Changing a helical minibinder against flagellar FliJ

The target was the flagellar protein FliJ from Sphingomonadales: MKTPYDGAMRVQQREIDDVRVAISVQVSQLVQIENNRAEVEAAMEREARIAAGDILFSSHAYVERMCAQRARLREDQAVVDAQLGRLRNKAMAAYSSFKAIESAADSFRTEAERARENAEQAQLDDRSATAFALGRGPVRRRSP

The starting design was a minibinder of 79 residues: SKKELKVLLEIMIKLLEMLQKVYKEMKKSGGDKEDEKHILEQIEGLKKEIQMLTKILYKSEDKEEVEEIYEKIFKGRRR

Modelled complex:
């Protein structure tokens, strides 16, 4: 059944989908960042073992680059985490708005059903009163 | 943070349940077929995102919790 809230519900559905798509982008970036961080940590662990076993071949430039990359990945992850936090708040707001609109639409449908049933009963009562005045009895009626 | 991602996952599951309810109501009322297609695409997309986020949150631990989440979103068609 159509309600005056159907347009607002479609707007909210689009906003929920927009948030979902944005979450998908950030989640994919988070997975990539976590994988890259694991690779950097493993590379630094291997370099530490090599340095411990052969002090003559320690590479300061390589370690410096790995530390810088680790720091950049930490910063990147913090940005993605912040974006996911904002998207979570948007998702909560969109959910709350949708539930409010859905509740209003449900109330409208319930009121419309009651109005239709009341109109049907009033019409049946008028027919029964007319039939009684013309010498006809009421018509028995059963809802399916 | 892991705690914030868990809250986000719970919200996404609630959104999925809501969209599935809307879809069922559209089918029951014989609604617009373009709208039905749109909401099915949204439902399937959201299922994929829930699965991806679940993998991030529950890597190799809490296998029972992951199974429970997957049962909710994929309807557990084991039997």

The site lay along the target's helices. The binder's first helix met a largely hydrophobic strip that included target Ile16, Ile23, Leu84, Tyr95 and Phe98, while its second followed target Gln13, Asp17, Arg20, Ser24 and Val27. All structures and binding outcomes here were computed, not measured. Every substitution was in the binder, and each variant was compared with the working design, the best one so far.

The first variant combined Glu4Arg, Ile11Leu, Leu46Val and Lys75Phe. Ile11 had rested on target Ala91 and Met92, and Leu46 on target Arg20. Glu4 had grazed target Gly85 and Arg88, and Lys75 had no steady contact. Predicted affinity declined. No reliable bound arrangement emerged, and no single substitution could be blamed.

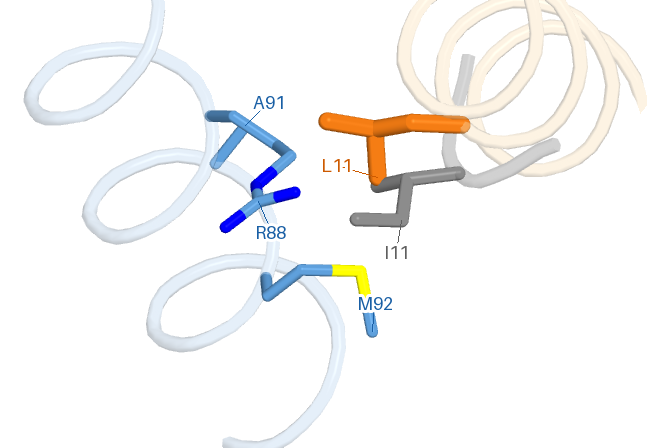
Ile11Leu is shown by target Arg88, Ala91 and Met92, with the old side chain gray, the new one orange and target residues blue. These views use one predicted model apiece and draw its polar contacts as dashes; the description keeps to bonds found in a majority of the models.

Next came Ser1Asp, Val22Ala, Asp35Asn and Leu46Pro. Val22 had touched target Phe98 and Leu46 target Arg20, while Ser1 and Asp35 had only brushed target Asp81 and Arg10, respectively. Modelled binding was reduced, and the binder's placement became uncertain. Proline may have disrupted the second helix, though it was not tested alone.

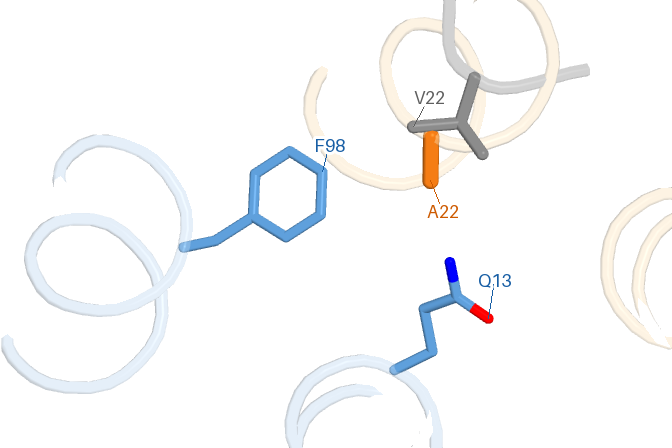
Val22Ala is shown with target Gln13 and Phe98.

Met12Tyr replaced a side chain lying against target Ile23. The computed outcome was negative for binding. There was no dependable complex to inspect, but a rigid ring may have fitted poorly where flexible methionine had sat.

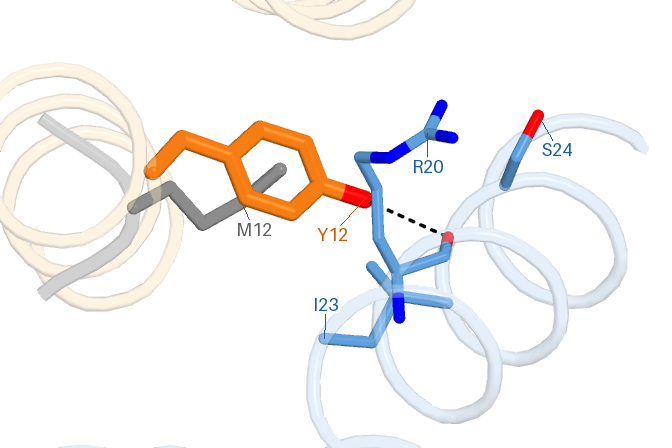
Met12Tyr is shown with target Arg20, Ile23 and Ser24.

Leu46Lys changed the leucine resting on target Arg20. The predicted result was a loss, without a settled binding position. Placing a positive charge against arginine was a plausible cause.

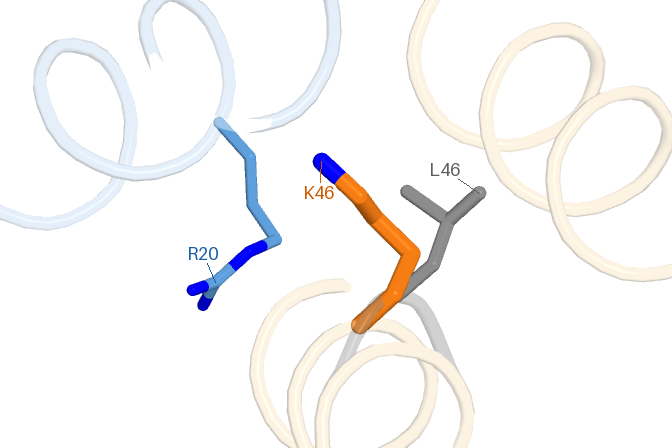
Leu46Lys is shown with target Arg20.

Consider Gly45Trp, at a glycine that had scarcely reached target Arg20. It tended to worsen predicted binding. The model could not place the binder with confidence, perhaps because the broad ring needed more room than was available.

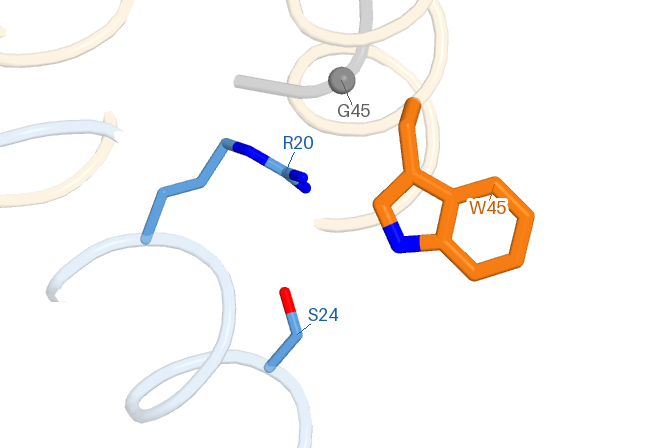
Gly45Trp is shown with target Arg20 and Ser24.

Lys14Phe, Met18Gln, Val22Ile and Ser29Asn came together. Lys14 had lain on target Tyr95, Met18 on target Tyr95, Phe98 and Lys99, and Val22 on target Phe98. Ser29 had grazed target Met1. The computed verdict was a loss, with no trustworthy pose. Polar glutamine may have suited the aromatic patch poorly, but the effects could not be separated.

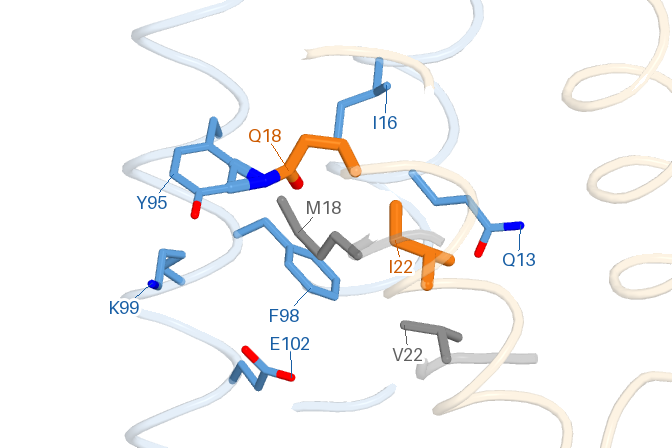
Met18Gln and Val22Ile are shown with target Gln13, Ile16, Tyr95, Phe98, Lys99 and Glu102.

Ile11Glu altered the contact with target Ala91 and Met92. Predicted affinity fell, and no clear complex formed. Burying a carboxylate against nonpolar side chains probably cost too much, even with target Arg88 nearby.

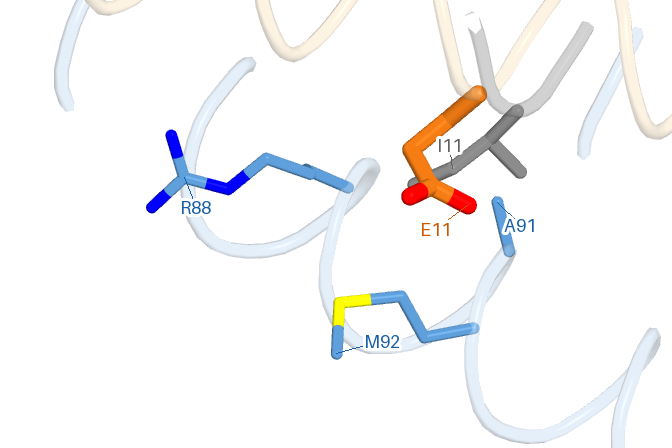
Ile11Glu is shown with target Arg88, Ala91 and Met92.

Leu19Met changed a residue that had just reached target Gln13. Modelled binding was essentially unaltered. Methionine brushed target Ile16 instead, while binder Ile39 met target Gln13 and binder Leu53 met target Val27. One lightly engaged hydrophobic residue seemed as good as the other, and leucine stayed.

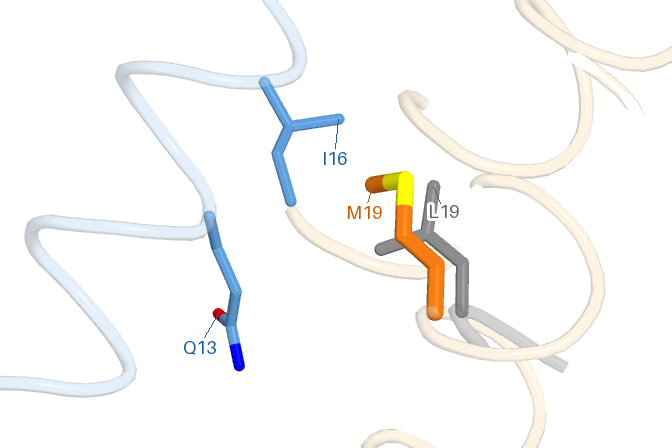
Leu19Met is shown with target Gln13 and Ile16.

Val7Tyr enlarged a side chain touching target Arg88. The computed outcome was flat. Tyrosine kept that contact and added target Met92, and binder Met18 reached target Ile16. The position apparently had room for a ring but little use for one, and valine was retained.

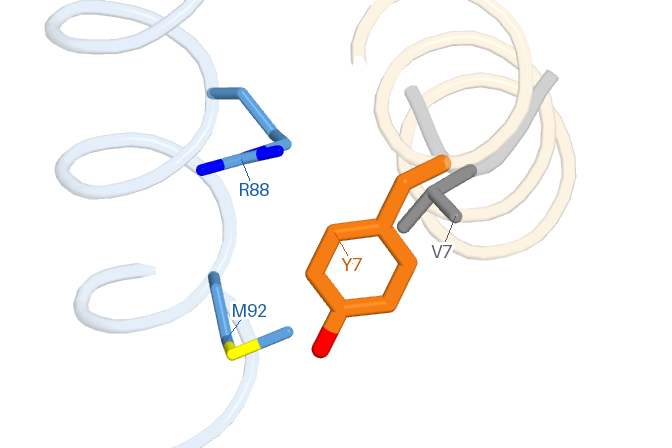
Val7Tyr is shown with target Arg88 and Met92.

Leu8Trp replaced a leucine between target Ile23 and Arg88. The predicted effect on engagement was a loss, and the binder had no convincing placement. Tryptophan was probably too large for a position facing both target helices.

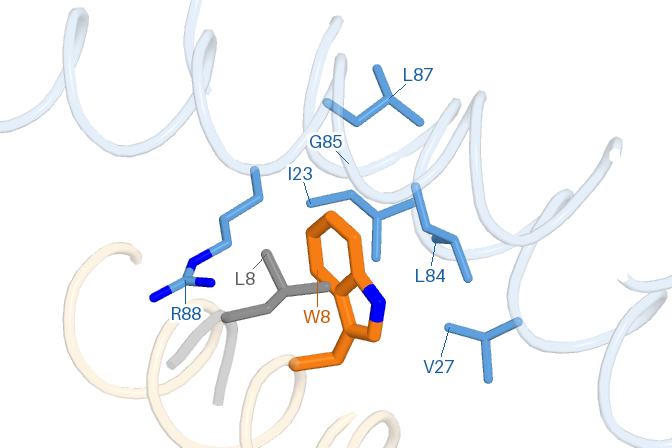
Leu8Trp is shown with target Ile23, Val27, Leu84, Gly85, Leu87 and Arg88.

Now take Glu4Lys, Val22Pro, Leu53Gln and Lys59Glu. Glu4 had skimmed target Gly85 and Arg88, Val22 had touched target Phe98, Leu53 had no steady partner, and Lys59 had formed a salt bridge with target Glu34. The set tended to worsen predicted binding and left the pose unresolved. A proline within the helix and a reversed charge at the salt bridge were both suspects.

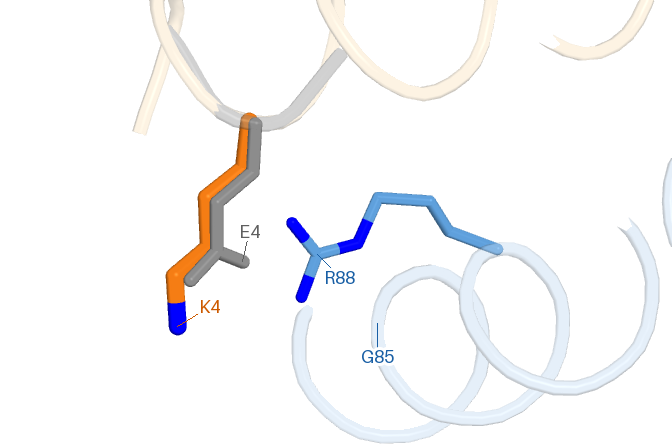
Glu4Lys is shown by target Gly85 and Arg88, with the variant laid onto the earlier design's pose.

Ser29Thr added a methyl group to a residue in glancing contact with target Met1. The computed verdict was neutral. Threonine made the same faint contact, while binder Met18 reached target Ile16 and binder Lys21 approached the like charge of target Lys99. So peripheral a change probably mattered little, and it was not kept.

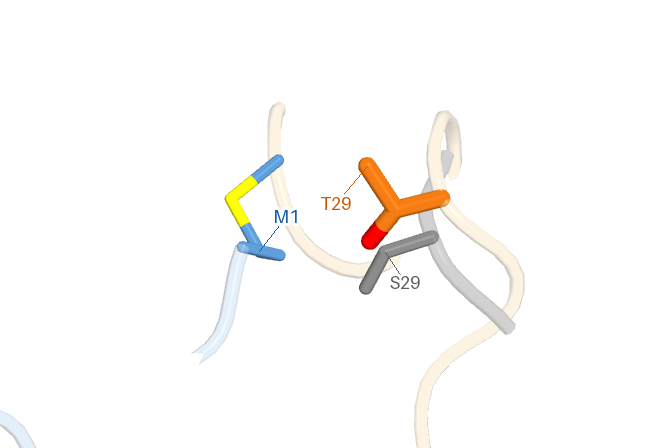
Ser29Thr is shown with target Met1.

Leu46His returned to the leucine on target Arg20. Predicted affinity improved greatly, and this became the working design. Histidine still lay against the arginine, binder Met12 moved from target Ile23 to Arg20, and binder Leu53 met target Val27. A flat, polar, mostly uncharged ring may have suited arginine better than leucine or positive lysine did, though the contacts alone did not explain so large a gain.

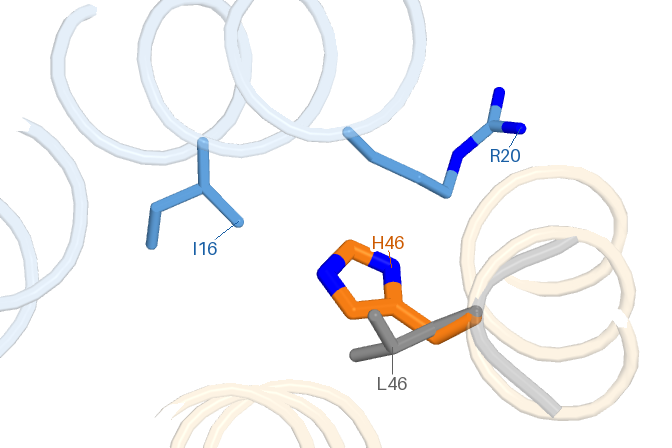
Leu46His is shown with target Ile16 and Arg20.

Glu25Gln removed the charge from a residue with no steady target contact. Modelled binding was enhanced, and the substitution was carried forward. Glutamine settled against target Arg109, although binder Met52 left target Val27. A neutral amide may have been easier to accommodate near the acidic target residues Glu102 and Asp106.

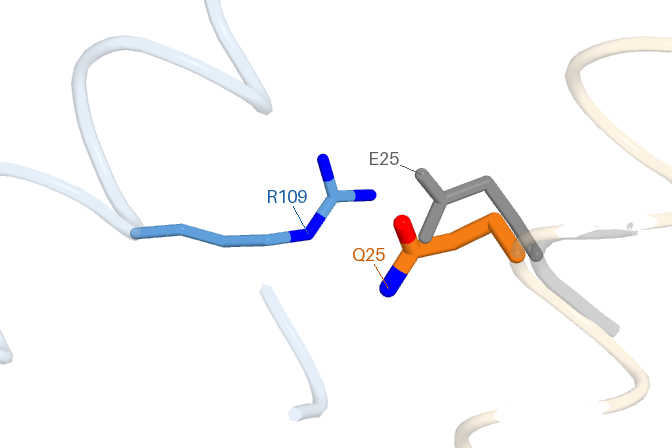
Glu25Gln is shown with target Arg109.

Gln42Tyr replaced a glutamine that had touched target Asp17 and hydrogen-bonded to the backbone of target Gln13. The computed outcome was positive, so tyrosine joined the working design. Its ring lay across target Gln13, Arg14 and Asp17, while binder His46 reached target Ile16 and binder Met52 regained target Val27. Broader packing apparently outweighed the lost hydrogen bond.

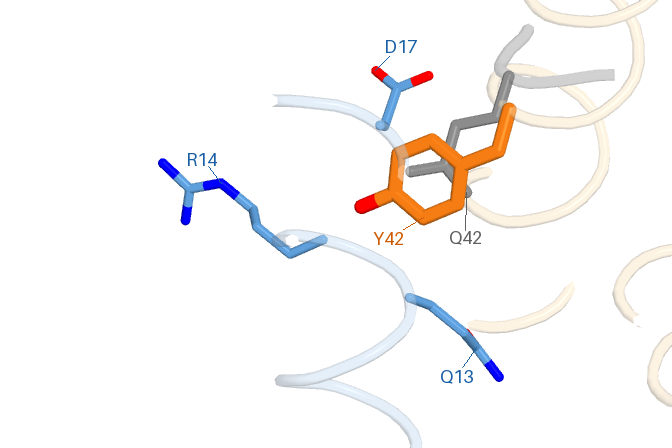
Gln42Tyr is shown with target Gln13, Arg14 and Asp17.

Another variant combined Lys14Met, Ile39Val, Tyr42Leu and Glu49Lys. Lys14 had earlier rested on target Tyr95, Ile39 had grazed target Gln13, and Tyr42 had covered target Gln13, Arg14 and Asp17. Glu49 had touched target Arg20 and Ile23 and hydrogen-bonded to target Ser24. The predicted result was a large loss, with no credible complex. Removing the ring and reversing a charge beside target Arg20 could each have contributed.

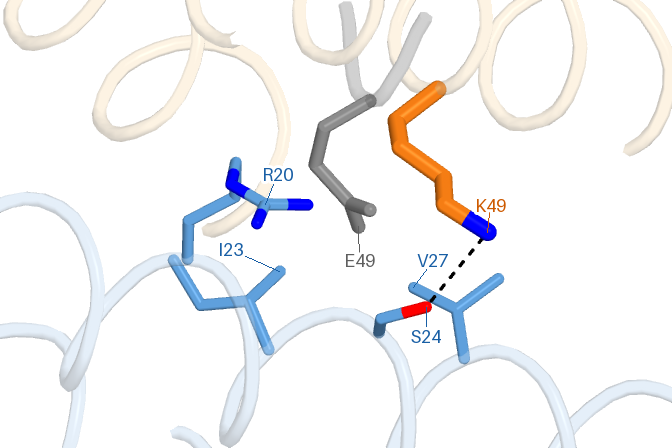
Glu49Lys is shown with target Arg20, Ile23, Ser24 and Val27.

Consider Lys21Arg, at a lysine forming salt bridges with target Glu102 and Asp106. It left predicted binding about the same and was not adopted. Arginine kept only the bridge to Glu102. Binder Ile39 gained target Gln13, while binder Met18 lost target Glu102 and binder Leu19 lost target Phe98. Either positive side chain seemed adequate here.

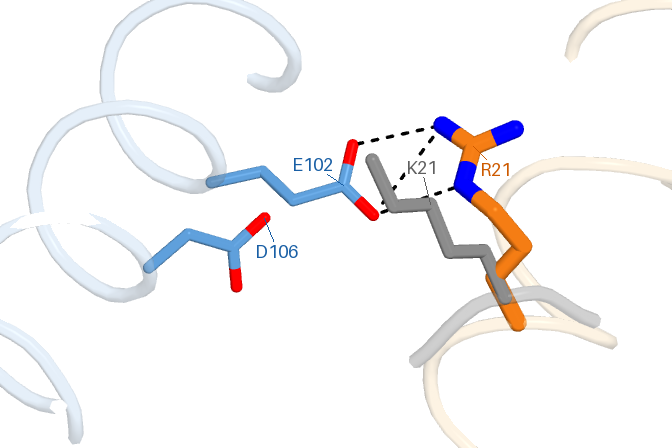
Lys21Arg is shown with target Glu102 and Asp106.

Glu4Arg, Val22Ile, Met26Phe and Gly45Lys were then made together. Glu4 by now formed a salt bridge with target Arg88, and Val22 touched target Met9 and Phe98. Met26 had only brushed target Gln13, and Gly45 target Arg20. The computed verdict was a gain, and all four were kept.

The binder shifted on the target. Arg4 formed a salt bridge with target Asp81 and lay against target Leu30, Gln77 and Leu84. Ile22 added target Gln12 and Gln13, Phe26 covered target Met9, Arg10 and Gln13, and Lys45 rested on target Arg20 despite their like charges. Binder Leu5 and Leu8 reached target Val27, while binder Leu8 left target Arg88 and binder Ile11 left target Ala91 and Met92. Fuller packing at both ends of the first helix may have helped, but no substitution could be credited alone. Indeed, Glu4Arg and Val22Ile had each appeared in a combination predicted to bind worse.

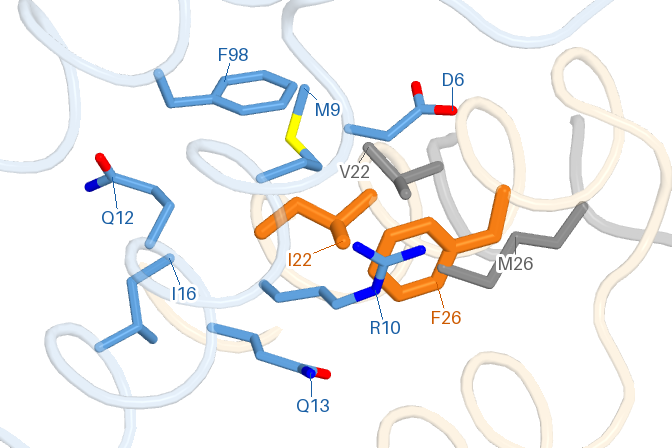
Val22Ile and Met26Phe are shown with target Asp6, Met9, Arg10, Gln12, Gln13, Ile16 and Phe98.

That variant was the best overall, with a confidently modelled interface and far better predicted binding than the start. It carried Glu4Arg, Val22Ile, Glu25Gln, Met26Phe, Gln42Tyr, Gly45Lys and Leu46His: SKKRLKVLLEIMIKLLEMLQKIYKQFKKSGGDKEDEKHILEYIEKHKKEIQMLTKILYKSEDKEEVEEIYEKIFKGRRR

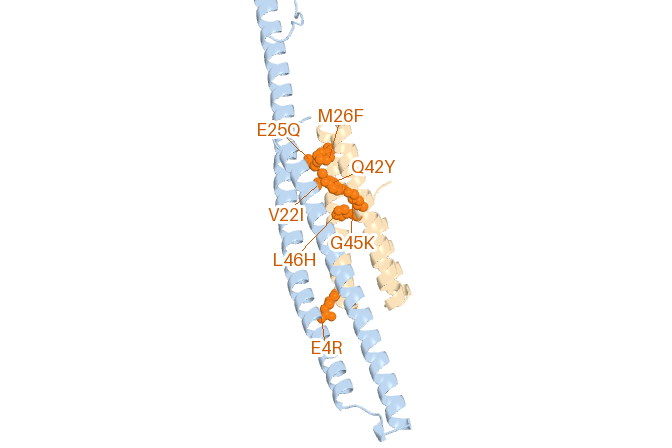
The whole final complex is shown with the target pale blue, the binder pale orange and the side chains that differ from the start as orange spheres.

For this target, the predictions favored a hydrophobic face on the binder's first helix, with Leu5, Leu8, Ile11, Met12, Leu15, Met18 and Ile22 running from target Val27 and Leu84 to Tyr95 and Phe98. The clearest individual preferences were histidine at binder position 46 against target Arg20, tyrosine at 42 over target Gln13 and Asp17, and glutamine at 25 near target Arg109. In the final model, binder His46 also hydrogen-bonded to target Asp17, and binder Gln25 to target Asp106 and Arg109. Binder Asp35 and Glu49 paired with target Arg10 and Arg20, while binder Arg4, Ile22, Phe26 and Lys45 had support only as a group.

The predictions argued against large rings at binder positions 8, 12 and 45, an acid at 11 and lysine at 46. Helical prolines and charge reversals at 49 and 59 also looked unwise, although they were tested only alongside other changes.